# Designing a minibinder against a DUF4440 protein

The target is a DUF4440 domain-containing protein from Methylophilaceae, possibly just one domain of it. The site lies mostly on its strands, where hydrophobic side chains sit among charged and polar ones. The binder is a 65-residue miniprotein that meets it with two helices and their connecting loop.

Target: MTNSDFNAVATQLNQAWDAAFNVKDHAQVVSFYDDEATVLPAGAGQVNGKDALLTFWQGAIASGIVDHKLELIHAEADGNLAFQRGHWSAAVVNAEGQRQSFSGNVHLLYRKQADGNWKLLSHIWN

Starting binder: DEEEREFLREQLREAEEDIERLRRILERDDEPSEELKEKFLYYAREFLLQIVASAYREFRRQRRQ

This is the structural model for those sequences.
């Protein structure tokens, strides 16, 4: 797959991930990850493997994070490996109903599976 | 300030460990070109270093308030 072809794929993957998170389906969110995936939250320890990822994303949803959006800046692919650089945004609604917005940069590594689907191998954000 | 330097050293150590973990995963896969693997690792390292720099600036800012 060429770099240009992967831009469309990465956009679709971003939309699917956002949709799953925004309907609060943490199991669906984790289904986008490779079995060897690592999530690297800024200033926190690594989250490795699917059992830990289930707990991590369930916690993020439970904390009140909503309206997550991934926007592609740049993507490249060759063979079964791909990555993107992008922007993320989200909001948190506190117990009083007050909304606070957040945004940052994200780096995503993908590995193509035997069935042809792309899964996240690395997910790093600030 | 020694506390600030220790914070930076620990953050850099964690970033390098993350890069080395990713390198080991990528080395097991022969299909992608070595050029793409190195390009990915280069961008990932640059991104992690930007995160470390931001965390360090925030750590120093909080200590100065």

All structures and binding outcomes here are computed, not measured. Every mutation is in the binder, and each variant is built on and compared with the running best.

## 1. R21→Y + L36→E

Q: R21, in helix 1, hydrogen-bonds to target T38 and the E36 backbone. The binder's L36, in helix 2, packs against target D78 and L81. Is R21→Y + L36→E predicted to be a poorer binder than the running best?

A: Yes, a poorer one, with no reliable bound arrangement. Glutamate may be repelled by D78, and tyrosine may not replace arginine's bonds. Either could be responsible.

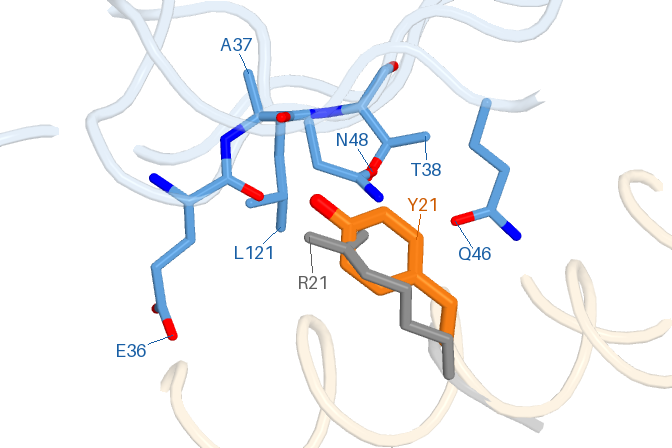
R21→Y overlaid on the earlier pose near target E36 and T38, with the old side chain gray, the new one orange and target residues blue. In every panel, a dashed line is a polar contact in that particular model; the text follows the consensus of the predictions, so the two can differ.

## 2. I25→W

Q: I25, in helix 1, rests on target L121. Does I25→W compromise predicted recognition of the target?

A: Yes, recognition is compromised, and the binder's placement becomes uncertain. The large indole ring probably does not fit here.

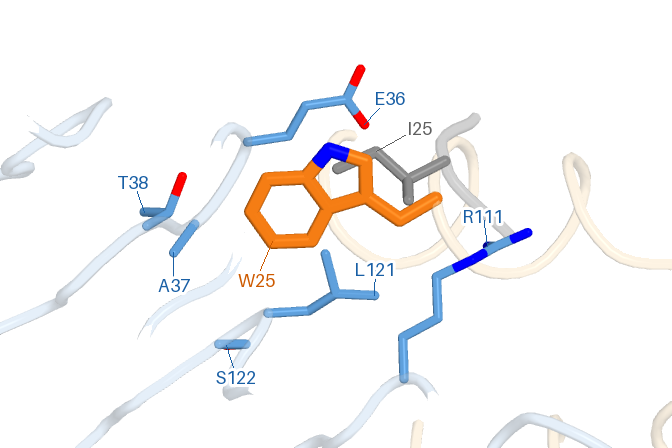
I25→W near target E36, R111 and L121.

## 3. L26→R + K39→Y

Q: L26, in helix 1, contacts target L81, while K39, in helix 2, forms a salt bridge with target E76. What happens to predicted binding if we go with L26→R + K39→Y?

A: It gets weaker, and no dependable complex emerges. Putting charge against a hydrophobic residue and removing a salt bridge are both plausible costs.

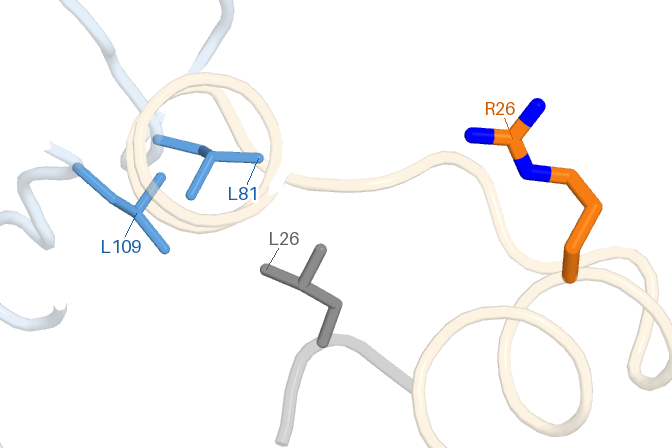
L26→R overlaid on the earlier pose beside target L81 and L109.

## 4. E31→Q

Q: Loop residue E31 lies against target G79. Is modelled binding better after E31→Q, or not?

A: Not better; about unchanged. Glutamine hydrogen-bonds to target N80, but an exposed bond competes with water and may add little. E31 stays.

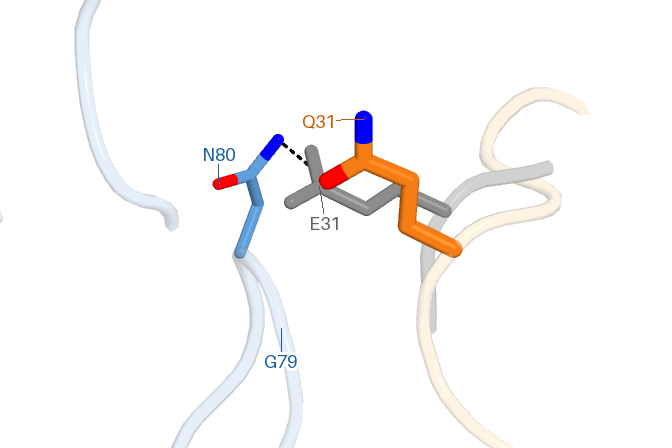
E31→Q beside target G79 and N80.

## 5. R21→A + P32→L

Q: R21 bonds to target E36 and T38, and loop residue P32 touches target L81. Assuming R21→A + P32→L were built, would it be expected to beat the running best?

A: Probably not; it would fall short, and its bound position is unclear. Alanine cannot make arginine's bonds, and replacing proline may alter the loop.

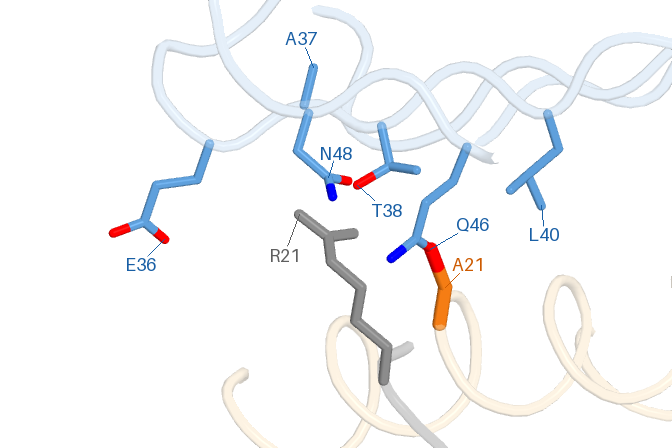
R21→A near target E36 and T38.

## 6. R21→K

Q: Arginine here reaches both target T38 and the E36 backbone. Is R21→K predicted to be a poorer binder than the running best?

A: No, an equivalent one. Lysine keeps only the T38 bond, suggesting that a long, positive hydrogen-bond donor suffices. R21 stays.

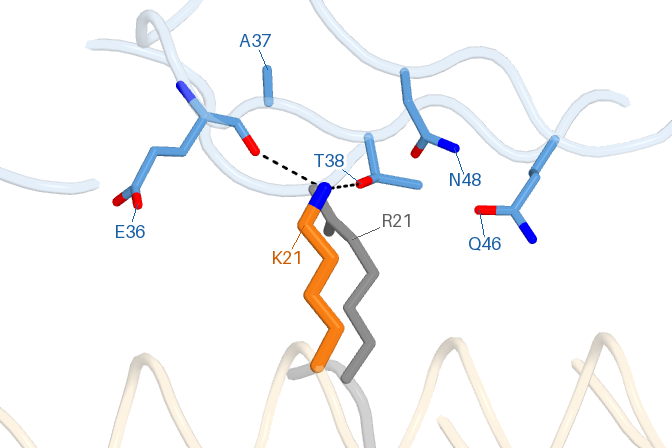
R21→K near target E36 and T38.

## 7. D29→E

Q: Loop residue D29 only grazes target N80. Does D29→E compromise predicted recognition?

A: No, recognition improves greatly. E29 forms a salt bridge with target R111, hydrogen-bonds to N80 and packs against L81. One extra methylene apparently brings the same charge within reach of a partner. Neighboring binder residues also gain contacts, and this becomes the running best.

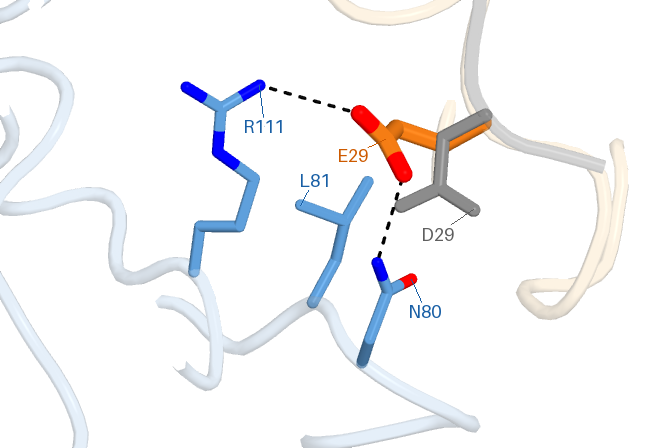
D29→E with target N80, L81 and R111.

## 8. E31→K + I51→L

Q: E31 now contacts target G79 and N80, bonding to the latter's backbone. I51, in helix 2, meets target N126. What happens to predicted binding with E31→K + I51→L?

A: It weakens. K31 merely brushes the target, while L51 keeps N126 and adds target A42. The lost loop contacts may be the cost, though neither mutation is tested alone.

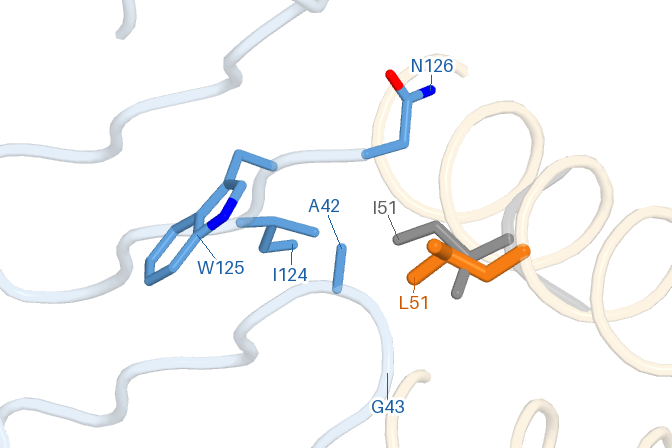
I51→L near target A42 and N126.

## 9. Y43→M + A44→S

Q: In helix 2, Y43 packs against target F83, R85 and H107, while A44 skims H107 and I124. Is modelled binding better after Y43→M + A44→S, or not?

A: Not better; about the same. M43 retains F83 and R85, and S44 makes no lasting contact. Flexible methionine seems an adequate substitute for the ring. Neither mutation is kept.

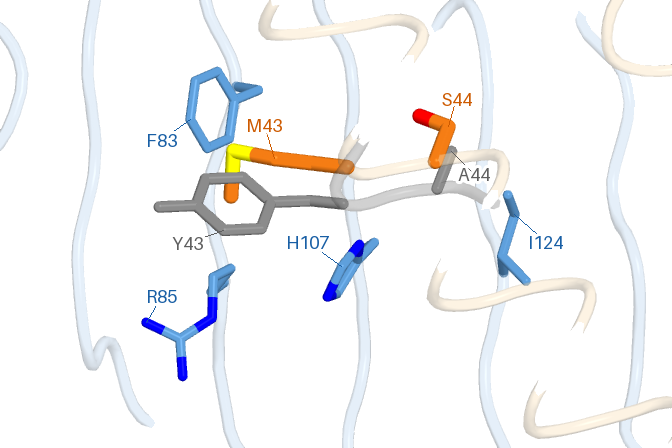
Y43→M + A44→S near target F83, R85, H107 and I124.

## 10. E31→G + Y43→L

Q: E31 touches target G79 and N80, and Y43 covers target F83, R85 and H107. If E31→G + Y43→L were built, would it be expected to beat the running best?

A: Probably not; it would bind less well. G31 loses its hold on N80, and L43 no longer reaches R85. A looser loop or reduced packing could explain it.

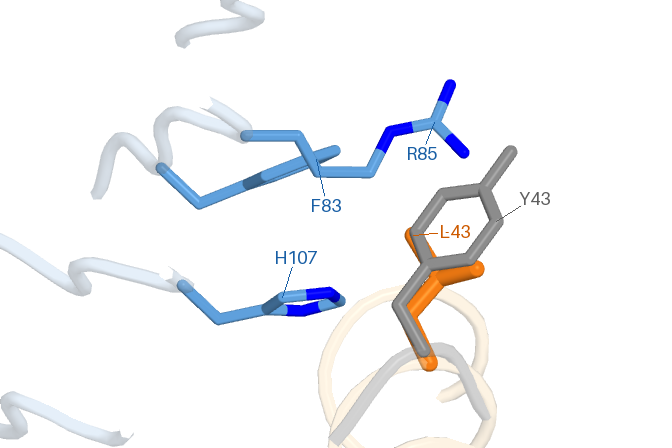
Y43→L beside target F83, R85 and H107.

## 11. Y43→F + F47→Y

Q: Y43 lies on target F83, R85 and H107, and F47, a helical turn further on, contacts target N105, I124, W125 and N126. Is Y43→F + F47→Y predicted to be a poorer binder?

A: No, a comparable one. F43 keeps the same partners. Y47 shifts to target N105, V106 and H107, bonding to the V106 backbone. Both positions seem to accept either ring, and the running best stands.

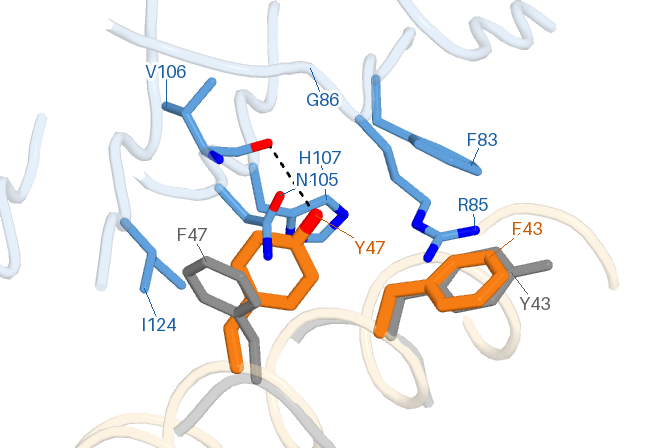
Y43→F + F47→Y near target F83, R85, N105, V106 and H107.

## 12. P32→S + F40→Y

Q: P32 packs against target D78 and L81, and F40, in helix 2, against target F83, H107 and L109. Does P32→S + F40→Y compromise predicted recognition?

A: No, recognition improves. Y40 keeps F83 and L109 and hydrogen-bonds to target S122, while S32 only grazes D78. Adding a bond while retaining aromatic packing may outweigh several lost loop bonds, although the credit cannot be divided. Both mutations enter the running best.

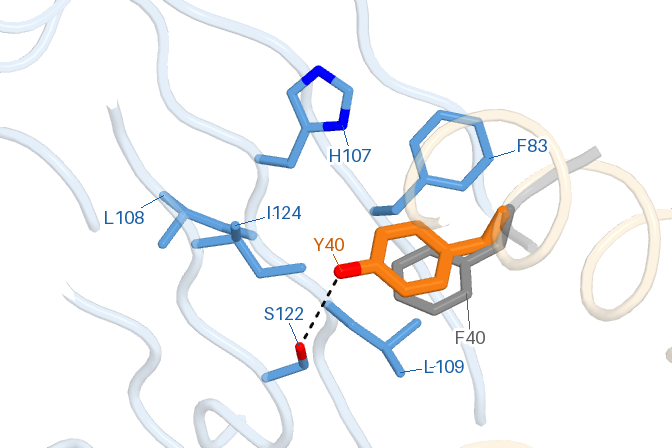
F40→Y with target F83, L109 and S122.

## 13. Y40→I

Q: Y40 sits against target F83 and L109 and bonds to S122. What happens to predicted binding if we go with Y40→I?

A: Binding gets weaker. I40 packs against target L81, F83 and L109 but loses S122, and new hydrogen bonds from binder S32 do not compensate. The ring, its hydroxyl or both appear to matter.

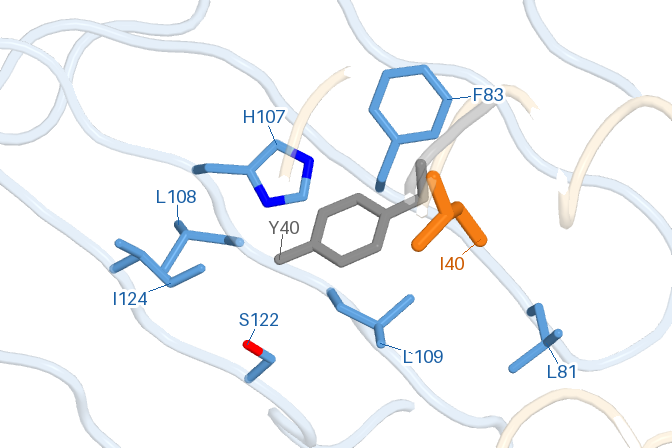
Y40→I near target L81, F83, L109 and S122.

## 14. I25→R + F47→H

Q: I25 touches target L121, and F47 nestles among target N105, H107 and I124 through N126. Is modelled binding better after I25→R + F47→H, or not?

A: Not. It is far worse. Yet R25 keeps L121 and bonds to the target's E36 backbone, and H47 bonds to target N105, H107 and N126. The contacts do not explain the drop; stripping water from these polar groups may cost more than their bonds repay.

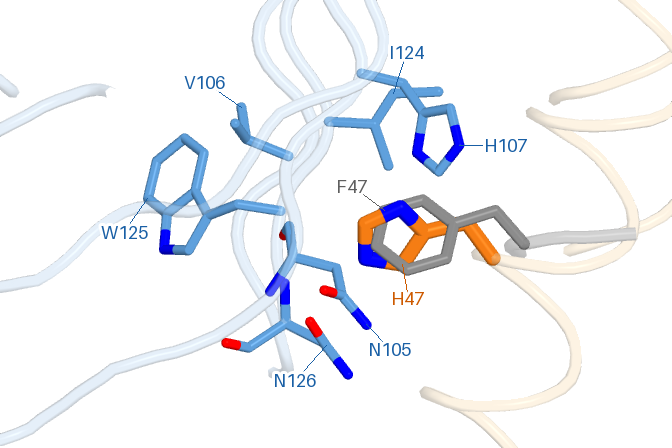
F47→H among target N105, H107, I124 and N126.

## 15. I25→L + E31→D

Q: I25 rests on target L121, while E31 now has no stable target contact. Assuming I25→L + E31→D were built, would it be expected to beat the running best?

A: Most likely, yes. L25 contacts target E36 as well as L121, and D31 touches the target only lightly. Binder S32 bonds to the backbone of target D78, N80 and L81, but it also did so in variant 13. Leucine may fit better, or aspartate may settle the loop. This is the new running best.

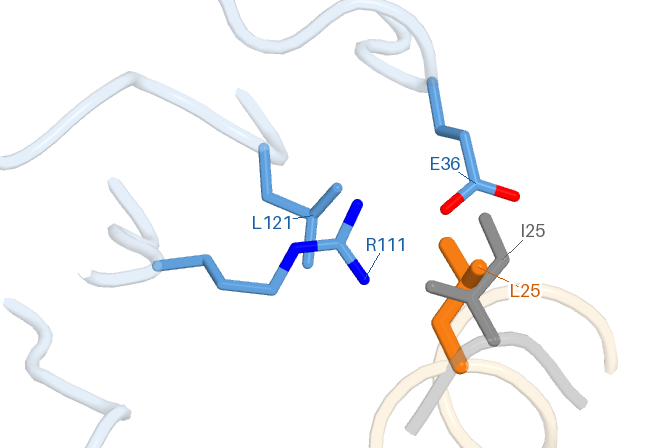
I25→L near target E36, R111 and L121.

## 16. F47→H + A55→Q

Q: F47 packs against target N105 through H107 and I124 through N126. A55, in helix 2, makes no consistent contact. Is F47→H + A55→Q predicted to be a poorer binder?

A: Yes, much poorer. H47 keeps those neighbors and bonds to H107 and N126, and Q55 reaches target G43. Histidine is shared with variant 14, suggesting that position 47 prefers a less polar ring, though H47 is never tested alone.

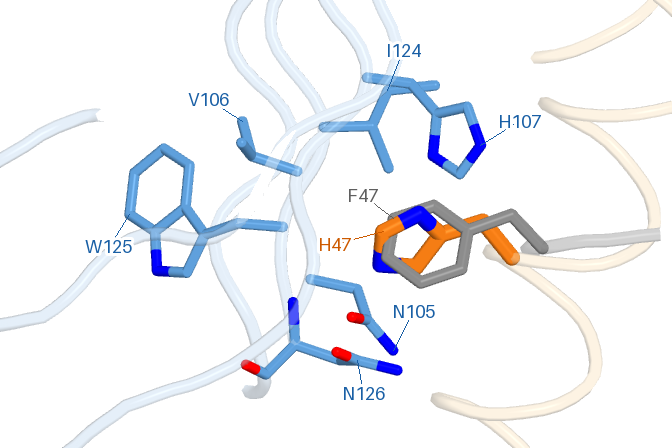
F47→H surrounded by target N105, V106, H107, I124, W125 and N126.

## 17. L25→K + R28→L

Q: L25 contacts target E36 and L121. R28, also in helix 1, forms a salt bridge with E36 but lies near the positive target R111. Does L25→K + R28→L compromise predicted recognition?

A: Yes, severely. K25 keeps L121 and bonds to target T38 and the E36 backbone, while L28 has no sustained contact. The lost salt bridge, a charge beside L121 or both probably outweigh any relief from repulsion.

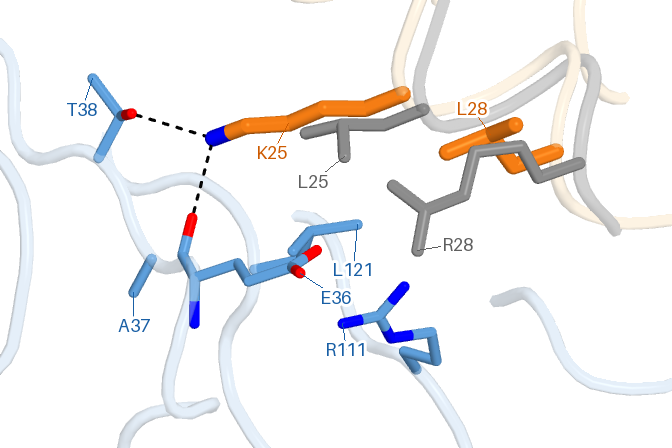
L25→K + R28→L near target E36, T38, R111 and L121.

## 18. K37→W + K39→F

Q: In helix 2, K37 leans on target L81, and K39 touches target F83 and pairs with E76. What happens to predicted binding with K37→W + K39→F?

A: It gets much weaker. The rings keep L81 and F83, but the E76 salt bridge disappears, and binder L36 and Y43 lose some packing. As in variant 3, losing K39 is a plausible but unisolated cause.

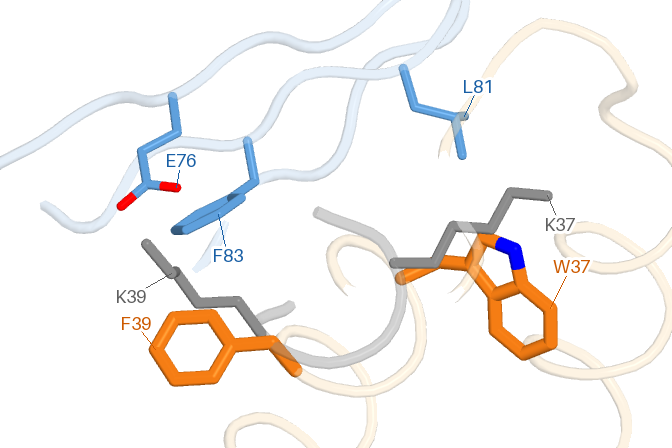
K37→W + K39→F beside target E76, L81 and F83.

## The final design

The overall best is variant 15, carrying I25→L + D29→E + E31→D + P32→S + F40→Y. It is predicted to bind far better than the starting design, with a confidently modelled interface.

Final binder: DEEEREFLREQLREAEEDIERLRRLLEREDDSSEELKEKYLYYAREFLLQIVASAYREFRRQRRQ

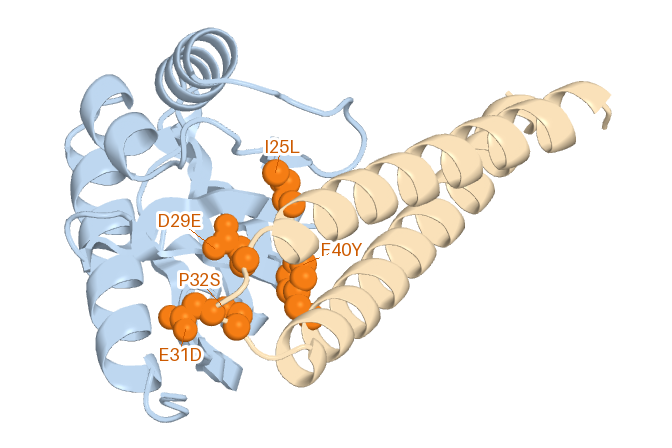
The final complex, with the target pale blue, the binder pale orange and the side chains that differ from the start as orange spheres.

## What this target wants

The predictions favor a hydrophobic center. Binder L26 and L36 pack around target L81, and leucine at 25 suits target L121. Tyrosine at 40 covers target F83 and L109 while bonding to S122. Position 43 appears to accept tyrosine, phenylalanine or methionine against target F83 and R85, and position 47 phenylalanine or tyrosine near target N105.

Around that center, they favor charges that reach a partner. The clearest case is glutamate at 29, pairing with target R111. Binder R28 and K39 pair with target E36 and E76, and binder S32 and S33 hydrogen-bond around target D78. Arginine or lysine serves at 21.

The predictions disfavor tryptophan at 25 and isoleucine at 40. Paired mutations also caution, less conclusively, against histidine at 47, positive charge at 25, charge at 26 or 36, and giving up the R28 or K39 salt bridges. Extra hydrogen bonds alone do not ensure better predicted binding.